# Mutating a nanobody against a PTS transporter subunit

The target is the PTS lactose/cellobiose transporter subunit IIA from Holdemania filiformis.

Target sequence: MNEFESFIINVIAYSGESKKFSVQALAAAKRGEFAEAENWLKKSHDSLKTANTNSFELMQKEVGSESFKVSLLMVHALDHLSSAEEKMESTEELIELLKIIDQKWKGEKNNA

Starting nanobody, numbered sequentially along the chain: EVQLVESGGGLVQAGGSLRLSCVASGIDISGILMAWYRQPPGNERDWVATIFLEIKSYADSVKGRFTVSRDNAKNTLYLQMNSLEPEDTATYYCWDPENFIWGQGTLVTVSS

Every structure and binding outcome here is computed, not measured.

## Step 1: S57R

The starting nanobody has no reliable pose, so the contacts of its CDR2 residue Ser57 are unknown. Does S57R compromise predicted binding?

Yes, it does, and the starting sequence remains the working design. The variant also lacks a reliable pose, leaving no contacts to explain the loss.

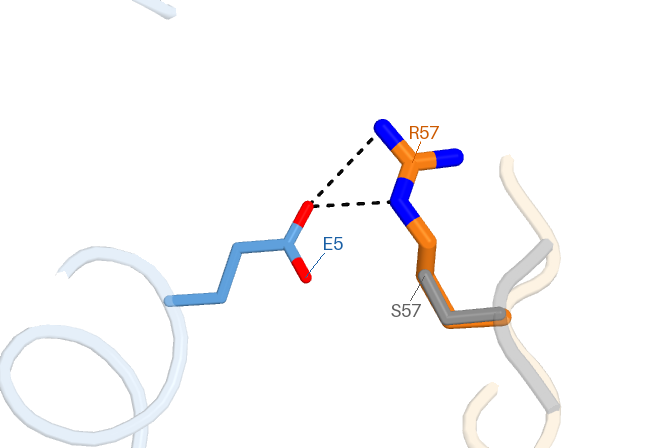
S57R near target Glu5, with the old side chain gray, the new one orange and the target's residues blue. In every panel, a dashed line is a polar contact in that particular model; the description keeps to bonds found in a majority of the models.

## Step 2: T50I, F52W and N99E

Binder Thr50 and Phe52 in CDR2 and Asn99 in CDR3 have no assignable contacts. Can the T50I, F52W, N99E variant out-bind the working design?

Yes, it is predicted to, and all three mutations carry forward. A pose emerges against the target's helices. Ile50 rests on target Glu5, Ile9 and Leu73. Trp52 covers target Leu72, Leu73 and His76, hydrogen-bonding to the histidine, and Glu99 has a backbone hydrogen bond with target Lys20. Added hydrophobic surface and an indole NH, which phenylalanine lacks, plausibly help, but no single mutation can be credited.

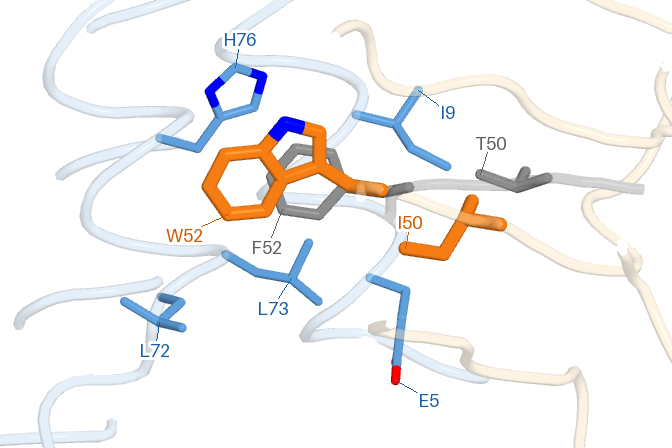
F52W and T50I with target Glu5, Ile9, Leu72, Leu73 and His76.

## Step 3: S57L and E99N

Binder Ser57 touches and hydrogen-bonds to target Glu5, while Glu99 has its backbone bond with target Lys20. What is the binding verdict on S57L with E99N?

Unfavorable: predicted binding is weaker, and both are dropped. The pose becomes uncertain again. Leucine cannot replace serine's side-chain hydrogen bond, though losing a negative charge near target Lys20 may also matter.

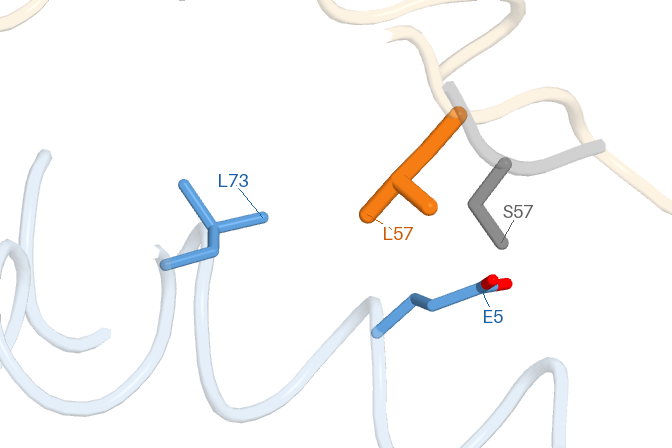
S57L beside target Glu5 and Leu73.

## Step 4: A59H and P97V

Binder Ala59 in CDR2 grazes target Asn2, and Pro97 in CDR3 lies against target Ile12 and Ala13. Do A59H and P97V hurt binding?

No, they are predicted to help, and both join the working design. His59 and Val97 keep the same partners. Elsewhere, binder Leu33 gains contact with target His76, while binder Glu98 reaches target Ile12 and hydrogen-bonds to His76. Replacing a rigid proline may let CDR3 settle better, but the two effects are not separated.

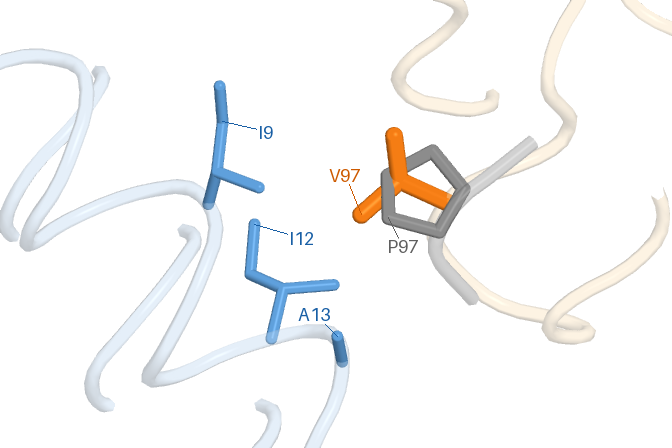
P97V with target Ile9, Ile12 and Ala13.

## Step 5: H59W and E98D

Binder His59 only brushes target Asn2. Glu98 in CDR3 contacts target Ile12 and His80 and hydrogen-bonds to His76 and His80. With H59W and E98D, does the binder become less sticky?

Yes, far less sticky in the prediction, so neither stays. Trp59 skims target Ser6 and Ile9. Asp98 touches both target histidines but loses Ile12 and the His80 bond. Binder Trp47 leaves target Asn2 and Glu5, although binder Phe100 gains target Gly16 and Lys20. The shorter acid, the bulkier ring or both may shift the nanobody.

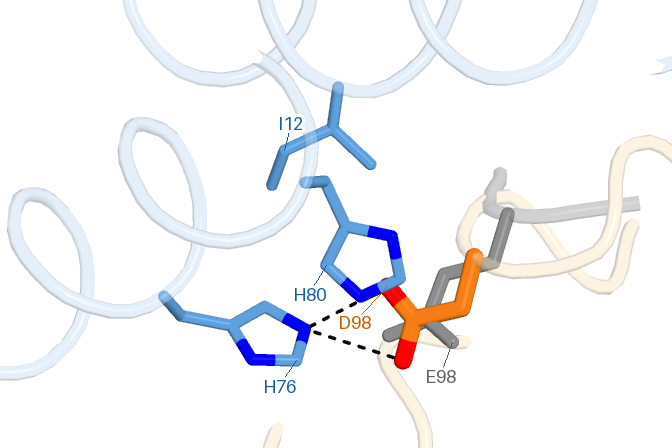
E98D with target Ile12, His76 and His80.

## Step 6: S57R

Binder Ser57 now has a defined hydrogen-bond partner, target Glu5. In this setting, is S57R predicted to strengthen or weaken binding?

Neither; predicted binding stays about the same, and serine remains. Arg57 forms a salt bridge with target Glu5 and touches Leu73, but binder Leu33 and Ile50 lose target Ile12 and Glu5, respectively. The lost packing may cancel the benefit of the charge pair.

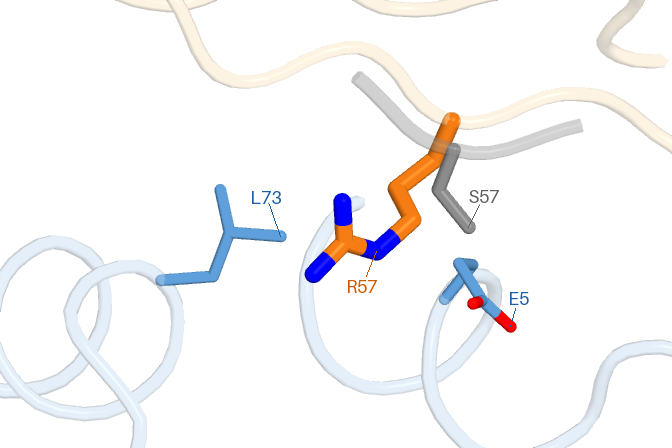
S57R beside target Glu5 and Leu73.

## Step 7: W52Y

Binder Trp52 lies across target Leu72, Leu73 and His76, hydrogen-bonding to the last. Does W52Y compromise binding?

Yes, predicted binding is compromised, and tryptophan stays. Tyr52 keeps the same partners and the hydrogen bond, so the contacts do not explain the drop. The larger indole may simply cover this patch better.

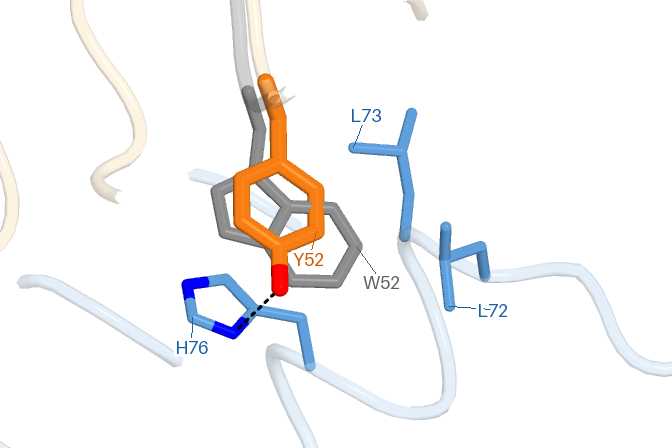
W52Y against target Leu72, Leu73 and His76.

## Step 8: I55P and F100I

Binder Ile55 in CDR2 meets target Leu72 and Leu73, and Phe100 in CDR3 meets target Ala13. Can the I55P, F100I variant out-bind the working design?

No, it is predicted to fall far short and is discarded. Pro55 makes no lasting contact, and Ile100 touches target Glu17 instead of Ala13. Binder Leu33 loses target Ile12 and His76, and binder Glu98 loses its bond to target His80. Proline may uncover the leucine pair and distort CDR2, though F100I could share the blame.

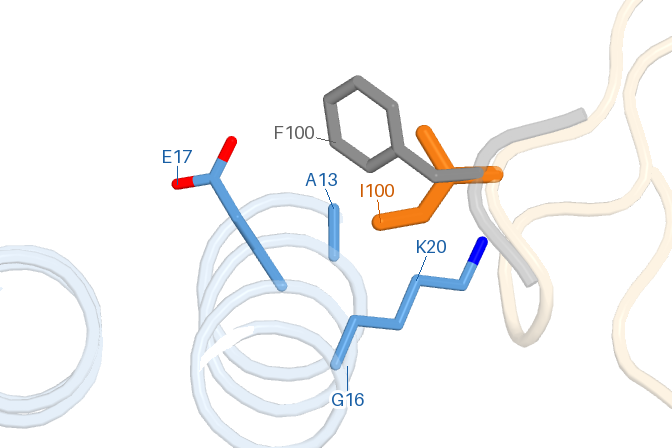
F100I with target Ala13, Gly16, Glu17 and Lys20.

## Step 9: I50N and W52Y

Binder Ile50 sits on target Glu5 and Ile9, and Trp52 on target Leu72, Leu73 and His76. What is the verdict on I50N with W52Y?

Unfavorable: predicted binding is much weaker, and the pair is rejected. No dependable pose remains. W52Y alone costs less, suggesting that a polar asparagine beside hydrophobic target Ile9 adds to the damage.

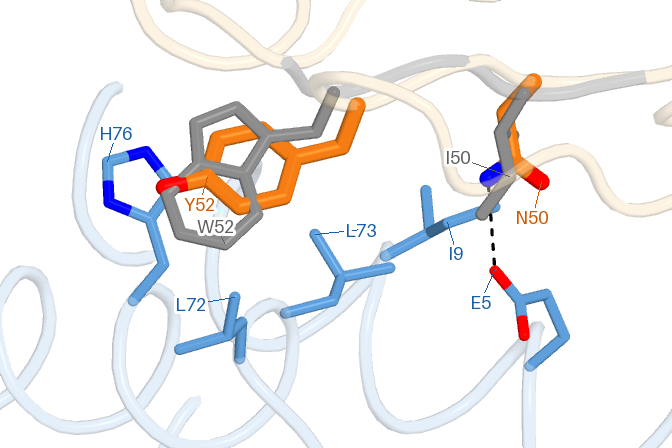
W52Y and I50N with target Glu5, Ile9, Leu72, Leu73 and His76.

## Step 10: F100T

Binder Phe100 leans on target Ala13. Does F100T hurt binding?

No, it is predicted to be essentially neutral, and the working design is unchanged. Thr100 keeps target Ala13 and adds a hydrogen bond to Lys20, while binder Leu33 loses target His76. An aromatic ring appears unnecessary here.

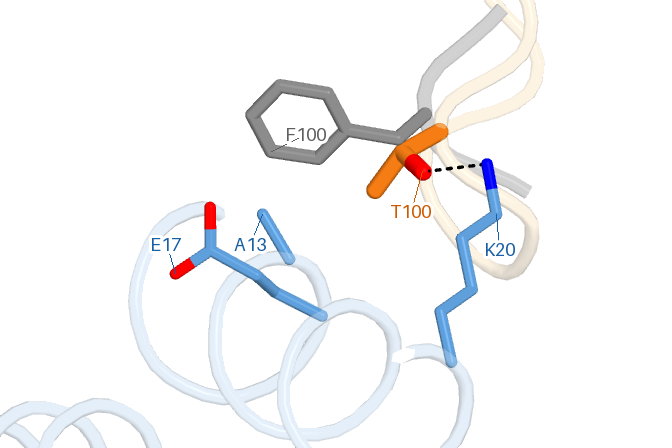
F100T with target Ala13, Glu17 and Lys20.

## Step 11: S57N and H59A

Binder Ser57 hydrogen-bonds to target Glu5, and His59 lightly touches target Asn2. Do S57N and H59A make the binder less sticky?

Yes, modelled binding is far weaker, and neither is kept. The nanobody cannot be placed reliably. Asparagine may fit poorly beside target Glu5, or His59 may matter more than its faint contact suggests.

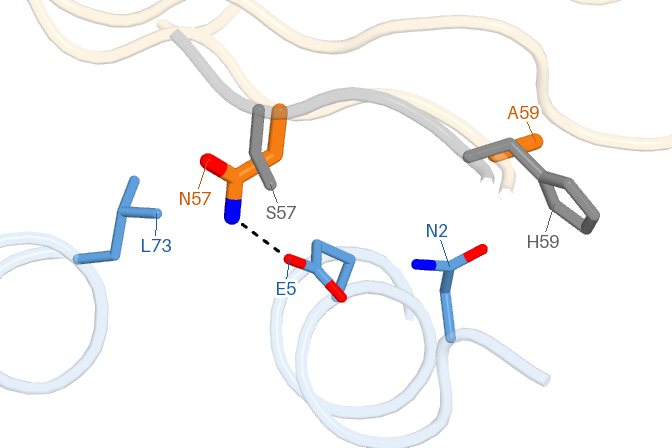
S57N and H59A with target Asn2, Glu5 and Leu73.

## Step 12: E98N and E99W

Binder Glu98 engages target Ile12, His76 and His80, and Glu99 has a backbone bond with target Lys20. Is the E98N, E99W variant predicted to strengthen or weaken binding?

It is predicted to weaken it greatly, so both glutamates stay. No trustworthy pose is found. Removing two acids near the target's histidines and lysine may be costly, as may the altered side-chain sizes.

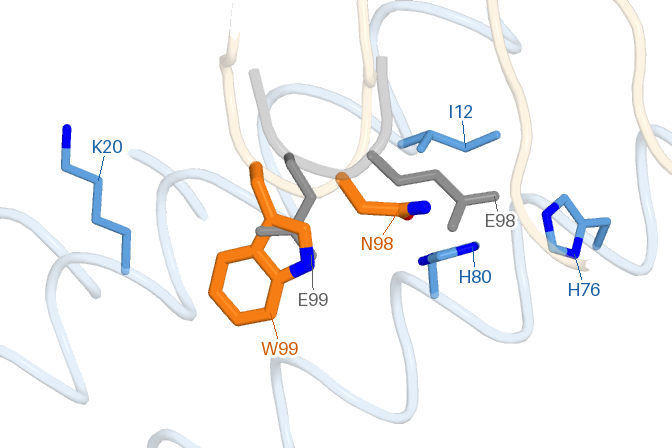
E98N and E99W with target Ile12, Lys20, His76 and His80.

## Step 13: F100L

Binder Phe100 still touches only target Ala13. Does F100L compromise binding?

It does not; it strengthens predicted binding and enters the working design. Leu100 contacts target Ala13, Glu17 and Lys20. Leucine probably fits along the helix against the carbon stems of the two charged residues. That seems to outweigh binder Trp95 losing target Ile9 and binder Glu98 losing its bond to target His80.

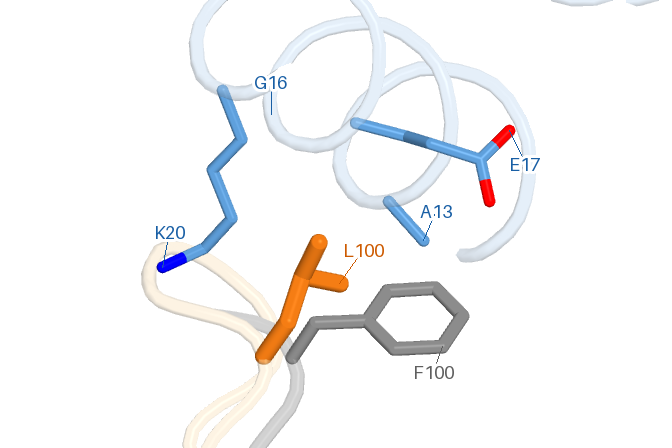
F100L with target Ala13, Gly16, Glu17 and Lys20.

## Step 14: L33I, I55L and S57N

Binder Leu33 in CDR1 contacts target Ile12 and His76, Ile55 covers target Leu72 and Leu73, and Ser57 bonds to target Glu5. Can the L33I, I55L, S57N variant out-bind the working design?

No, it falls far short in the prediction and is set aside. These conservative-looking mutations leave no credible pose. Altered branching may spoil the fit, but S57N also appears in the loss at step 11, and no culprit is isolated.

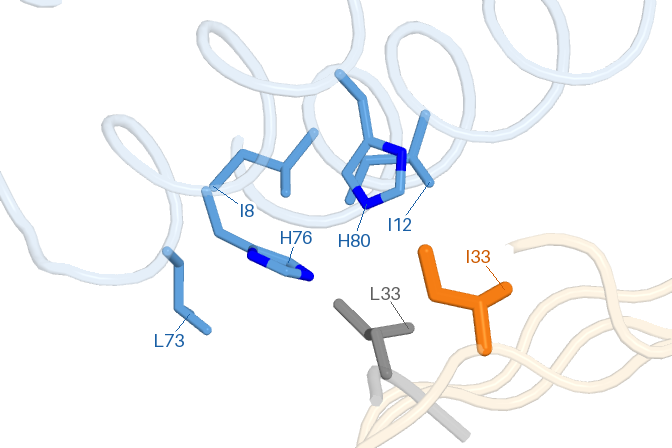
L33I with target Ile8, Ile12, Leu73, His76 and His80.

## Step 15: L33W and L100Y

Binder Leu33 touches target Ile12 and His76, and Leu100 spans target Ala13, Glu17 and Lys20. What is the binding verdict on L33W with L100Y?

Strongly unfavorable: computed binding is far weaker, and both leucines stay. The pose is unresolved, so crowding by one or both larger rings is only a possible explanation.

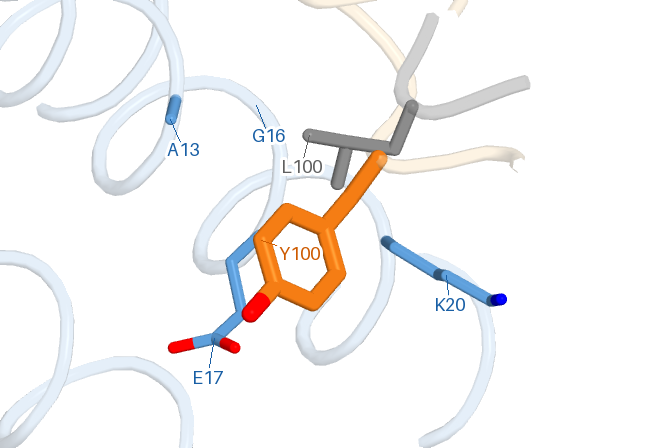
L100Y with target Ala13, Gly16, Glu17 and Lys20.

## Step 16: E98Y

Binder Glu98 rests against target Ile12 and His80 and hydrogen-bonds to His76. Does E98Y hurt binding?

Yes, predicted binding suffers badly, and glutamate is retained. Tyr98 touches all three target residues and keeps the bond, and binder Trp95 even regains target Ile9. The contacts thus leave the loss unexplained. The histidine pair may prefer a flexible carboxylate to a neutral ring.

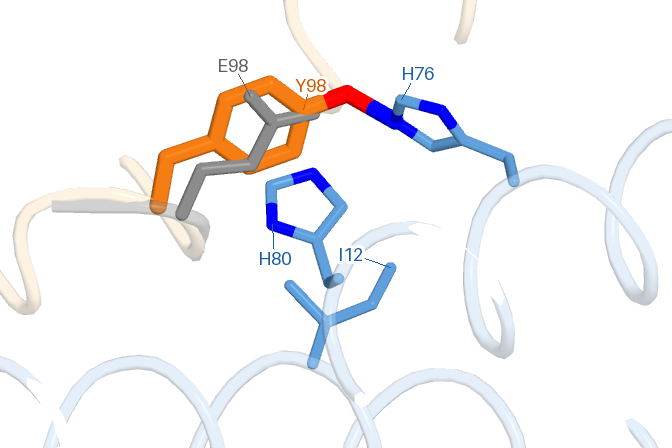
E98Y with target Ile12, His76 and His80.

## Step 17: L100I

Binder Leu100 lies along target Ala13, Glu17 and Lys20. With L100I, does the binder become less sticky?

Yes, it is expected to be less sticky, so leucine stays. Ile100 trades target Lys20 for Gly16. Binder Leu33 loses target Ile12, although binder Tyr58 gains a backbone hydrogen bond with target Asn2. Branching nearer the backbone may prevent the extended packing that leucine achieves.

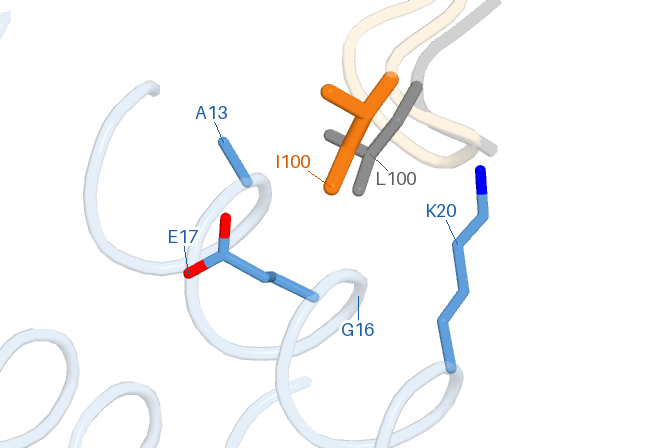
L100I with target Ala13, Gly16, Glu17 and Lys20.

## Step 18: L33A and I50P

Binder Leu33 meets target Ile12 and His76, and Ile50 meets target Glu5 and Ile9. Are L33A and I50P predicted to strengthen or weaken binding?

They are predicted to weaken it sharply and are dropped. No convincing pose survives. Both remove hydrophobic bulk, and proline may also disturb the backbone, so either could be responsible.

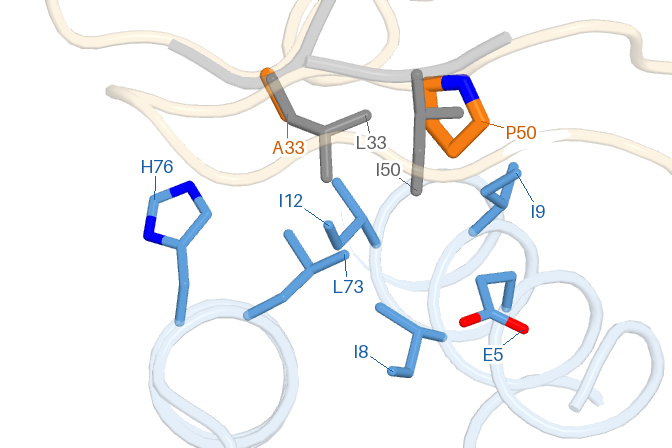
I50P and L33A with target Glu5, Ile8, Ile9, Ile12, Leu73 and His76.

## Step 19: L33V

Binder Leu33 bridges target Ile12 and His76. Does L33V compromise binding?

Yes, predicted binding falls, and leucine is kept. Val33 reaches only target Ile12. Binder Ile55, Glu98 and Leu100 lose packing against target Leu73, Ile12 and Lys20, respectively, though Glu98 regains its bond to target His80. Valine is probably too short to span both partners.

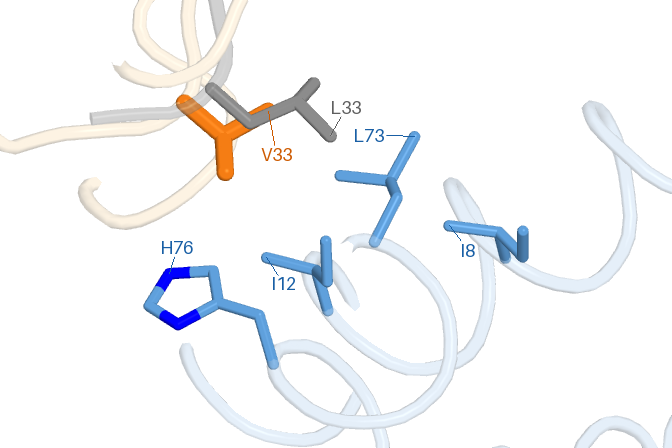
L33V with target Ile8, Ile12, Leu73 and His76.

## What this target wants from a binder

The best design comes from step 13 and carries T50I, F52W, A59H, P97V, N99E and F100L. It is predicted to bind far better than the start, with moderate confidence in the modelled interface.

Final sequence: EVQLVESGGGLVQAGGSLRLSCVASGIDISGILMAWYRQPPGNERDWVAIIWLEIKSYHDSVKGRFTVSRDNAKNTLYLQMNSLEPEDTATYYCWDVEELIWGQGTLVTVSS

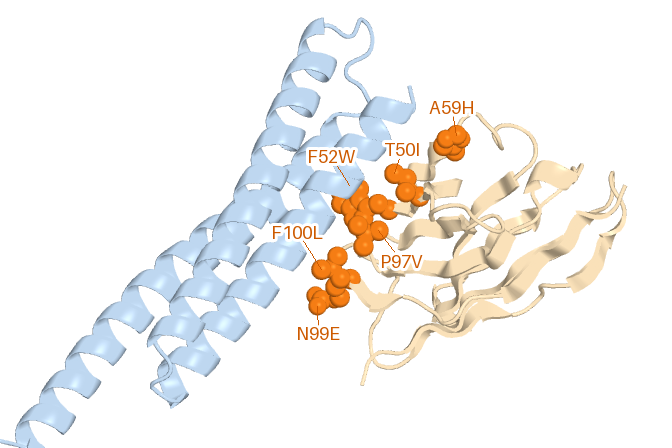
The final complex, with the target pale blue, the binder pale orange and side chains that differ from the start as orange spheres.

The predictions favor a closely fitted hydrophobic face against the target's helices. Binder Trp52 and Ile55 cover target Leu72 and Leu73, with tryptophan preferred to tyrosine. Binder Trp47, Ile50, Trp95 and Val97 cover the stretch around target Ile9, Ile12 and Ala13. Leucine does best among the residues tried at binder position 33, bridging target Ile12 and His76, and at position 100, reaching from target Ala13 to Lys20.

Polar contacts complete the modelled interface. The predictions favor glutamate at binder position 98 beside target His76 and His80, and serine at 57 beside target Glu5, where arginine at best ties. Binder Asp60 and Glu99 add hydrogen bonds to target Asn2 and Lys20, respectively, the latter through the backbone.

The predictions argue against tyrosine at binder positions 52 and 98, valine at 33 and isoleucine at 100. Proline at 50 or 55, asparagine at 50 or 57, shorter side chains at 98 and tryptophan at 33, 59 or 99 also look risky, although they are tested only alongside other mutations.